User: The target is a ribbon-helix-helix domain-containing protein from Hyphomicrobiales.

Target sequence: MTIRKRSVSIAGHRTSFSLEDPFLEELKNLADRRGVSFAALVRTIDAKRPPDTNLSSALRLTVLDDLKARCNAATENATSVPGDAPSQPSGSRSGTSPSS

Starting nanobody, numbered sequentially: QVQLQESGGGLVQAGGSLRLSCVASGRTISNDAMVWFRQAPGKERKFVAAILLDYARLAESVKGRFTISRDNAKNTVHLQMNSLKPEDTAVYYCHSLETGGGGEYWGKGTQVTVSS

Predicted structure:
């Protein structure tokens, strides 16, 4: 598990935070889904975070809340149900959830 | 071939406890986002809990009663369910999301039935 220190420019000054790679990857994916740069997403989260929450913690919570929101949206559309699609519940390397 | 296998479901009286386990094979899940869903008969599948590394989020309806945890040595995720209610009756599914937009995987589910 690798923790990486990062800096982004916010309103003309640098802001630092540290995230584990799995959180960093999910945060980058979130920025992509919202159509914004990684730095812009961090700026938005920093600006809205509660005063008792440091930036790294706010970023982790944002990732977890995004997972929850994506999961709720998936249940609304009833996609990705076990055994409903031609996915395979066991077996070969081609079997379970191919992405396209 | 990635497989998720749930276990620990069953019949329990209201107020009781159950501990669900989800064991993964075919990949190491220690860096995956692991999620529990549940689906009651005739209802949509609903989010219950998620864990990424050591950080967890729970559905509002189960906060204070359920805890999600992981045991990376056993490639396993657990859902500890306390103070169970008849409304918790559902099939519980384990779900794995590779970070970075990779694949996703589902278990077959385990039935939890809470009688009053």
């Amino acid at each position: 598990m690798t923790i990486r220190k990062r800096s982004v420019s916010i309103a003309g000054h640098r802001t630092s935070f540290s995230l584990e790679d799995p959180f960093l990857e999910e945060l980058k994916n979130l920025a992509d889904r919202r159509g914004v740069s990684f730095a812009a997403l961090v700026r938005t989260i920093d600006a809205k975070r509660p005063p008792d929450t440091n930036l790294s913690s706010a970023l982790r919570l944002t990732v977890l809340d995004d997972l929850k929101a994506r999961c709720n949206a998936a249940t609304e559309n009833a996609t990705s149900v076990p055994g409903d699609a031609p996915s395979q519940p066991s077996g070969s390397r081609s079997g379970t959830s191919p992405s396209s | 071939q990635v497989q998720l296998q749930e276990s620990g479901g069953g019949l329990v009286q209201a107020g009781g406890s159950l501990r669900l386990s989800c064991v993964a094979s075919g990949r190491t899940i220690s860096n995956d986002a692991m999620v529990w869903f549940r689906q009651a008969p005739g209802k949509e599948r609903k989010f219950v809990a998620a864990i990424l590394l050591d950080y967890a989020r729970l559905a509002e309806s189960v906060k204070g009663r359920f805890t999600i945890s992981r045991d990376n040595a056993k490639n396993t995720v657990h859902l500890q369910m306390n103070s169970l209610k008849p409304e918790d009756t559902a099939v519980y599914y384990c779900h794995s999301l590779e970070t970075g937009g990779g694949g996703e995987y589902w278990g077959k589910g385990t039935q939890v039935t809470v009688s009053s």

Reply: None of these binders has been made or tested; all structures and binding effects are predictions.

User: Binder Leu53 packs against target Met1, Glu20, Pro22 and Phe23, while binder Gly103 has no steady contact. Should Leu53→Ile + Gly103→Arg go into affinity maturation?

Reply: Yes; it seems to boost binding and becomes the parent sequence. Ile53 keeps the same partners, Arg103 finds none, and a shifted pose brings binder Val35 against target Leu67. The shift may help, but neither substitution can be credited separately.

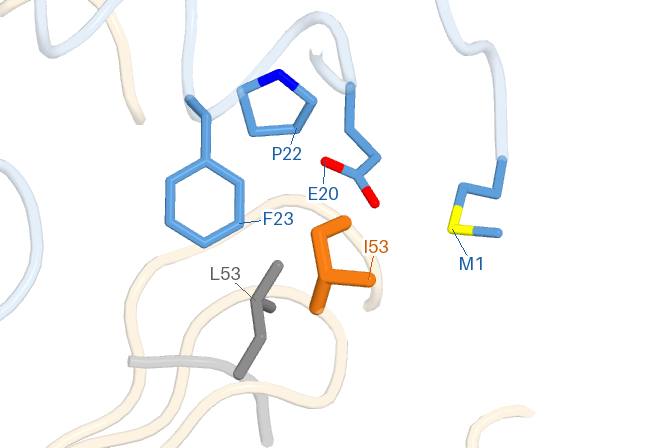
Leu53→Ile beside target Met1, Glu20, Pro22 and Phe23, with the old side chain gray, the new orange and target residues blue. Dashes in these pictures mark polar contacts in a single prediction; the text follows the consensus of the predictions, so the two can differ.

User: Binder Leu52, in CDR2, rests on target Pro22 and Phe23. Predict the consequence of Leu52→Phe for engagement.

Reply: Probably much weaker engagement, so the parent sequence stays. No reliable pose emerges, leaving no contacts to explain why.

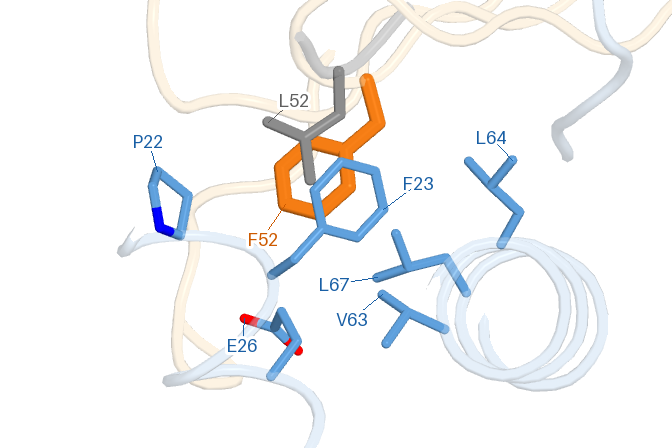
Leu52→Phe near target Pro22, Phe23, Val63 and Leu67.

User: Binder Tyr55 touches target Phe23 and Arg60. Binder Thr99 touches target Pro22 and Glu26 and hydrogen-bonds to Glu25. How does Tyr55→Thr + Thr99→Val alter the interaction?

Reply: It is predicted to diminish, and the pair is dropped. Thr55 keeps its partners and adds target Leu64, but Val99 cannot hydrogen-bond to Glu25, and binder Val35 leaves target Leu67 and Cys71. Either loss could contribute.

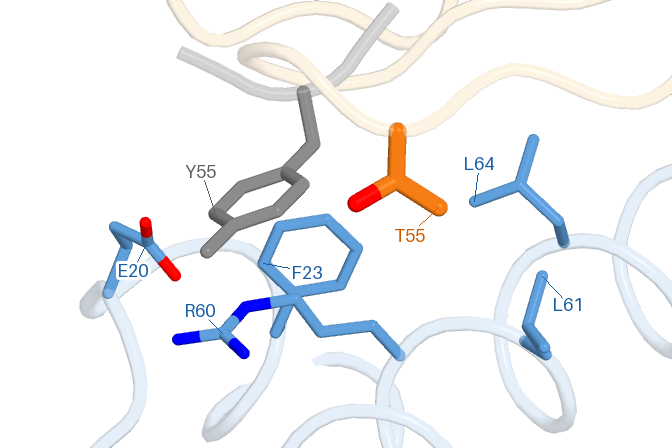
Tyr55→Thr near target Phe23, Arg60 and Leu64.

User: Binder Ala33 meets target Leu67, and binder Gly100 makes a backbone hydrogen bond to target Glu26. Can Ala33→Pro + Gly100→Arg out-bind the parent sequence?

Reply: No, it is expected to fall short. Pro33 still meets Leu67, but Arg100 only grazes target Glu25, and binder Thr99 stops packing on target Pro22 and Glu26. The shifted pose may loosen CDR3's hold.

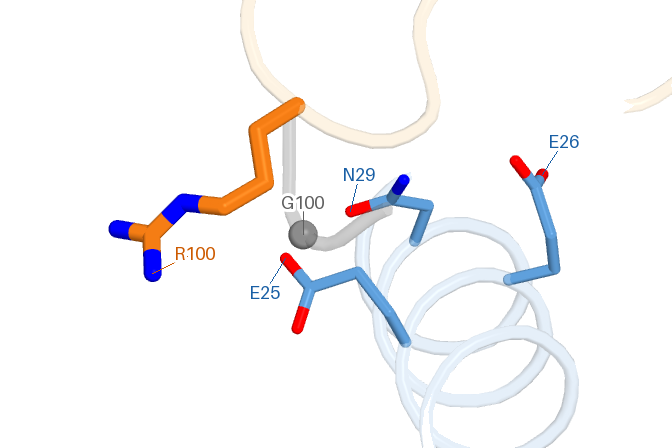
Gly100→Arg near target Glu25, Glu26 and Asn29.

User: Consider Leu52→Phe + Glu104→His. Binder Leu52 contacts target Pro22 and Phe23; binder Glu104 has no steady partner. Does this raise, lower or preserve binding?

Reply: It raises predicted binding, and both carry forward. Phe52 additionally reaches target Glu26, Val63 and Leu67, and His104 meets Ala74. Binder Tyr55 gains a hydrogen bond to target Arg60, and binder Phe37 reaches target Asn72. Since Phe52 alone fared badly, His104 may support a pose that lets the ring fill this largely hydrophobic patch.

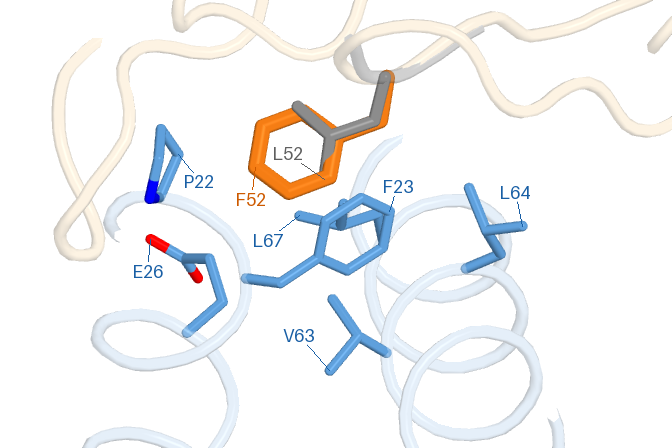
Leu52→Phe near target Phe23, Val63 and Leu67, with the old binder overlaid on the new pose.

User: Binder Ile53 covers target Met1, Pro22 and Phe23, and binder His104 touches target Ala74. Should Ile53→Asn + His104→Arg advance?

Reply: No; it seems to undermine binding severely, with no dependable pose. A polar amide may suit that greasy patch poorly, though Arg104 could also be responsible.

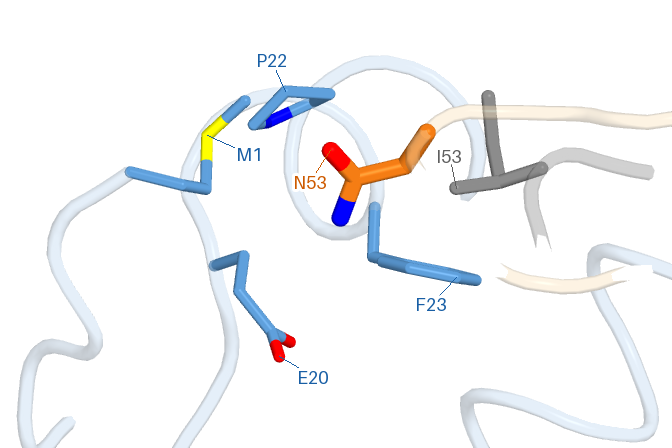
Ile53→Asn near target Met1, Pro22 and Phe23.

User: Binder Phe52 spans target Pro22, Phe23, Glu26, Val63 and Leu67. Binder Tyr55 hydrogen-bonds to target Glu20 and Arg60 and contacts Phe23 and Leu64. What does Phe52→Met + Tyr55→Trp do to engagement?

Reply: It probably weakens it greatly, so neither is kept. The pose is unresolved. Methionine lacks the flat ring and tryptophan lacks tyrosine's hydroxyl; either might matter.

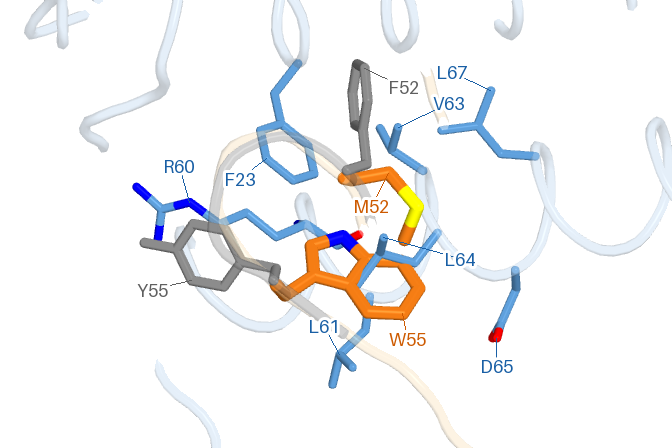
Phe52→Met + Tyr55→Trp overlaid on the earlier pose, near target Phe23, Arg60 and Leu67.

User: Neither binder Ala56 nor Arg103 steadily touches the target. How does Ala56→Gly + Arg103→Leu alter the interaction?

Reply: The modelled interaction is enhanced, giving a new parent sequence. Gly56 brushes target Leu64, and Leu103 has no steady partner. Binder Arg57 gains target Leu61, while binder Gly100 loses its bond to target Glu26. Glycine may let CDR2 settle, but the contacts explain little.

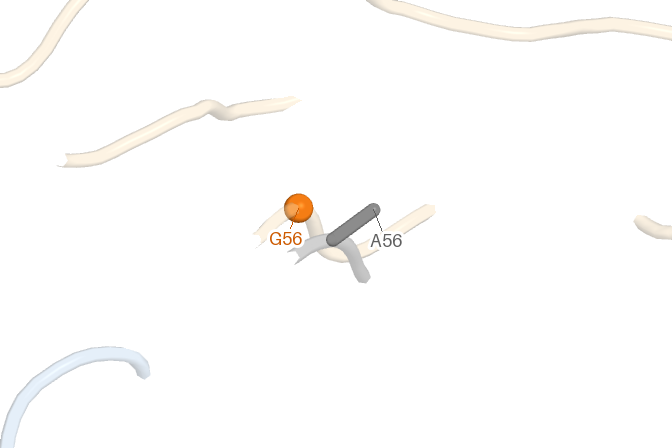
Ala56→Gly, with no target residue close enough to draw.

User: Binder Asn31 skims target Met1 and Pro22. Binder Tyr55 lies against target Phe23 and hydrogen-bonds to Glu20 and Arg60. Can Asn31→Val + Tyr55→Thr beat the parent sequence?

Reply: No, it is predicted to fall far short, without a credible pose. Threonine is probably too short to reproduce tyrosine's bonds, although Val31 may share the blame.

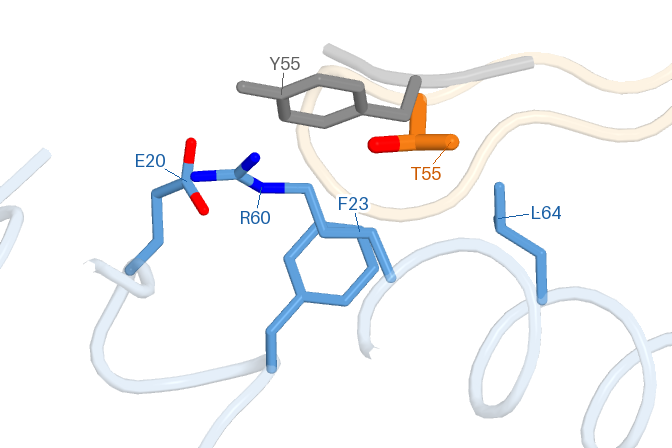
Tyr55→Thr overlaid on the earlier pose, near target Glu20, Phe23 and Arg60.

User: Consider Asn31→Leu + Leu97→Ile. Binder Asn31 skims target Met1 and Pro22, and binder Leu97 packs against target Arg70 and Cys71. Which way does binding move?

Reply: Predicted binding drops sharply, and the pair is discarded. No trustworthy pose forms. Isoleucine branches nearer the backbone and may fit that helix poorly, but Leu31 clouds the attribution.

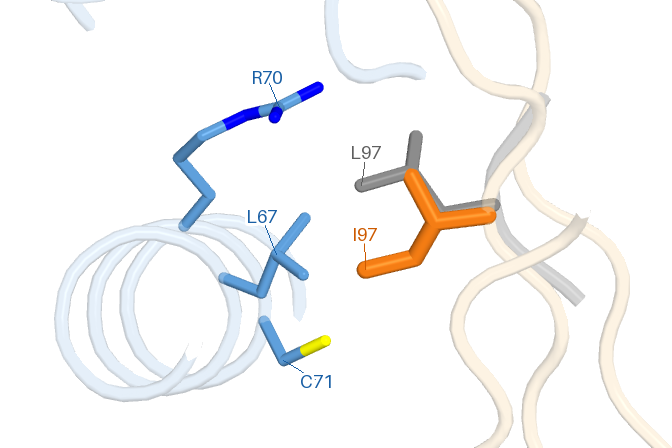
Leu97→Ile near target Leu67, Arg70 and Cys71.

User: Binder Tyr55 engages target Glu20, Phe23 and Arg60, and binder Gly56 brushes target Leu64. Should Tyr55→Glu + Gly56→Phe go into maturation?

Reply: No; it seems to damage binding badly, leaving no convincing pose. Glutamate removes the ring and could repel Glu20, while phenylalanine may crowd the loop.

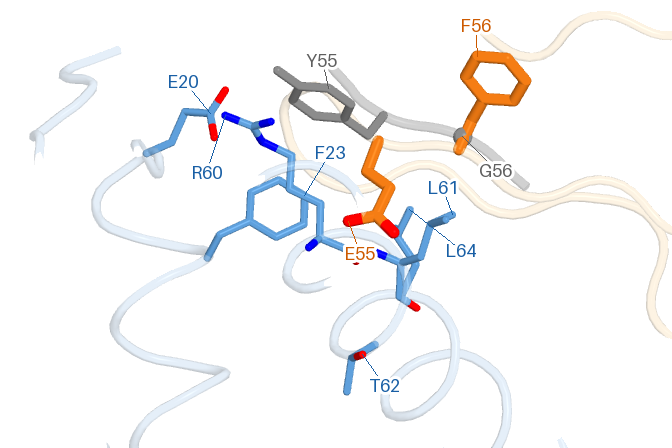
Tyr55→Glu + Gly56→Phe overlaid on the earlier pose, near target Glu20, Arg60 and Leu64.

User: Binder Ile53 sits on target Met1, Pro22 and Phe23. Predict the consequence of reverting it, Ile53→Leu.

Reply: Probably much weaker engagement, so Ile53 stays. In the shifted pose, Leu53 has no steady contact, and binder Arg57 leaves target Leu61. Leucine reached this patch in the starting design, so the problem likely depends on its surroundings.

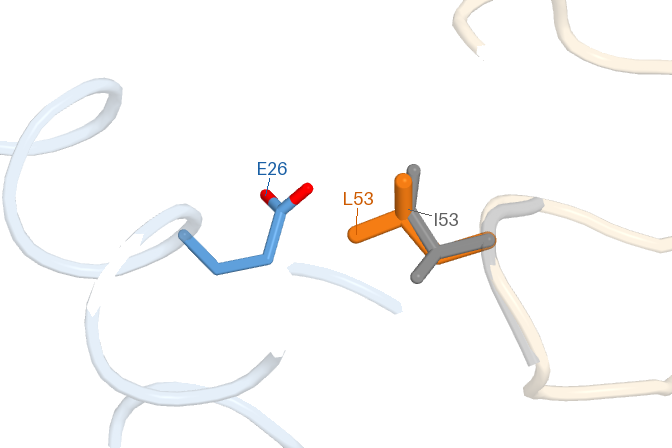
Ile53→Leu near target Glu26, with the old binder overlaid on the new pose.

User: Binder Arg57 packs against target Leu61 and Leu64 and forms a salt bridge with Asp65. How does Arg57→Leu alter the interaction?

Reply: It is predicted to strengthen, and Leu57 joins the parent sequence. The pose shifts, and leucine contacts target Leu64 and Lys68. Nonpolar packing, perhaps with less positive charge near Lys68, apparently outweighs the lost salt bridge.

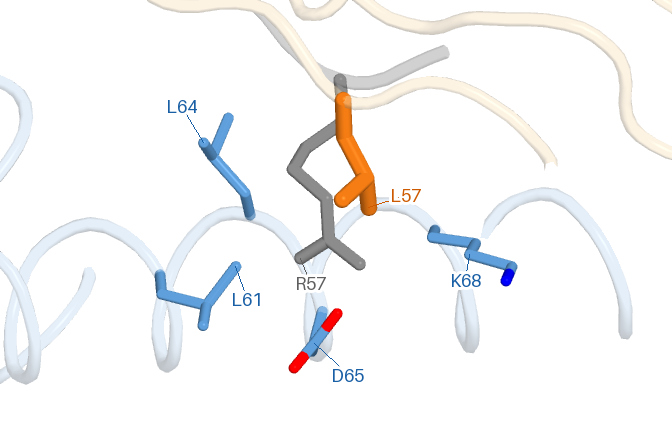
Arg57→Leu near target Leu61, Leu64, Asp65 and Lys68.

User: Binder Val35 touches target Cys71, and binder Leu97 touches target Arg70 and Cys71. Can Val35→Ile + Leu97→Ile out-bind the parent sequence?

Reply: No, it is expected to fall far short. Both isoleucines touch Cys71, but the Arg70 contact goes, and binder Phe37 leaves target Asn72 and Thr75. Binder Gly100 regains its bond to target Glu26 without rescuing the design. The altered shapes may push the framework off the helix.

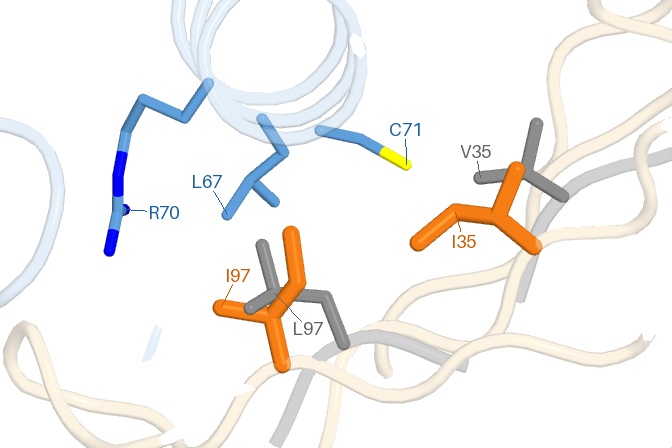
Val35→Ile + Leu97→Ile near target Leu67, Arg70 and Cys71.

User: Consider Ile53→Leu with Leu57 now present. Binder Ile53 still contacts target Met1, Pro22 and Phe23. Does it raise, lower or preserve binding?

Reply: It roughly preserves predicted binding, and the parent sequence stays. Leu53 keeps those partners and adds target Glu20. Its earlier setback may therefore reflect the Arg57 background or uncertainty in the pose.

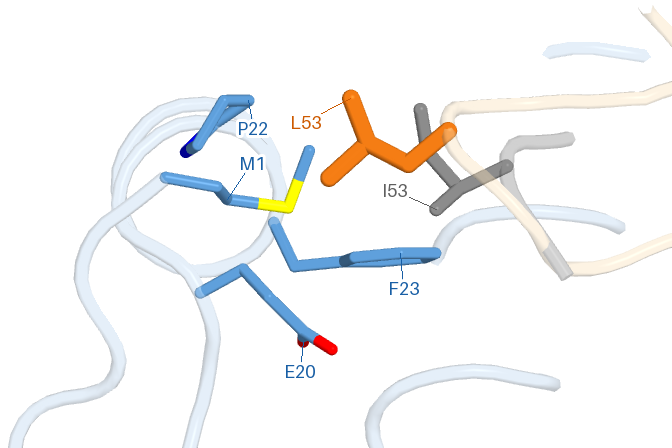
Ile53→Leu near target Met1, Glu20, Pro22 and Phe23.

User: Binder Gly56 brushes target Leu64, and binder Leu57 contacts target Leu64 and Lys68. Should Gly56→Pro + Leu57→Ile advance?

Reply: No; it seems to undermine binding substantially. Pro56 has no steady contact, Ile57 loses Lys68, and binder Phe37 leaves target Asn72. New contacts, including binder Phe52 on target Leu64, do not compensate. A stiffer CDR2 may seat less well.

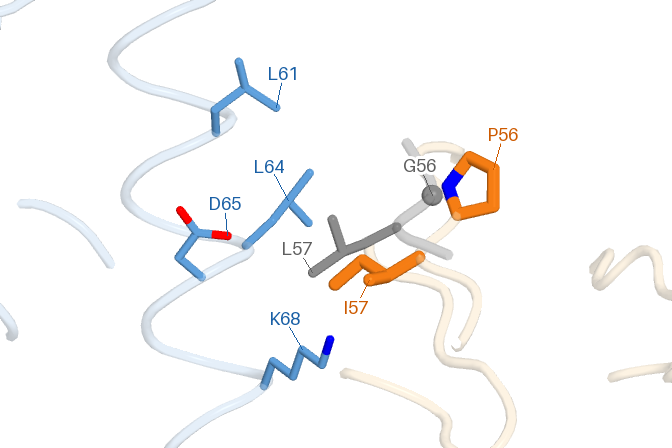
Gly56→Pro + Leu57→Ile near target Leu64, Asp65 and Lys68.

User: Which design is best overall?

Reply: The one carrying Leu52→Phe + Leu53→Ile + Ala56→Gly + Arg57→Leu + Gly103→Leu + Glu104→His. It has a confidently modelled interface and is predicted to bind far better than the start.

Final sequence: QVQLQESGGGLVQAGGSLRLSCVASGRTISNDAMVWFRQAPGKERKFVAAIFIDYGLLAESVKGRFTISRDNAKNTVHLQMNSLKPEDTAVYYCHSLETGGGLHYWGKGTQVTVSS

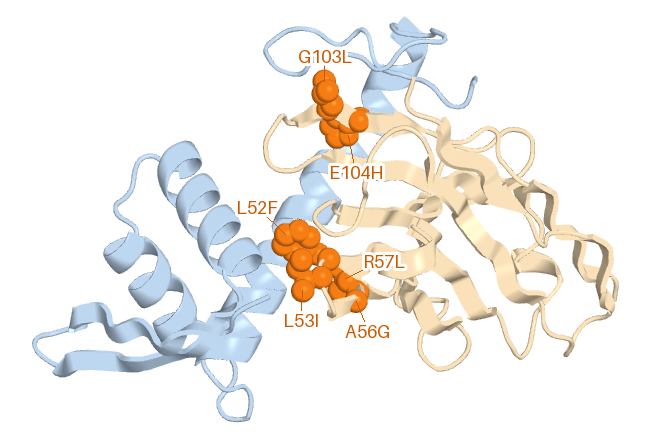
The final complex, with target pale blue, binder pale orange and substituted side chains as orange spheres.

User: What does this target want from a binder?

Reply: The predictions favor a largely hydrophobic face against its helices. In CDR2, that means Phe52 across target Pro22, Phe23, Val63 and Leu67, accompanied by His104 from CDR3 on target Ala74. They favor an aliphatic residue at binder position 53 over target Met1, Pro22 and Phe23, Tyr55 bonding to target Glu20 and Arg60, a small Gly56, and Leu57 on target Leu64 and Lys68.

Farther along, binder Val35, Phe37, His95 and Leu97 surround target Cys71, while framework Phe47 meets target Lys68 and Trp106 covers target Ala74 and Thr75.

The predictions discourage replacing binder Tyr55, or introducing Asn53, Phe56, Pro56, Ile97 or a hydrophobic residue at 31, though all that evidence comes from paired substitutions. Neither the salt bridge to target Asp65 nor the backbone bond to target Glu26 appears necessary.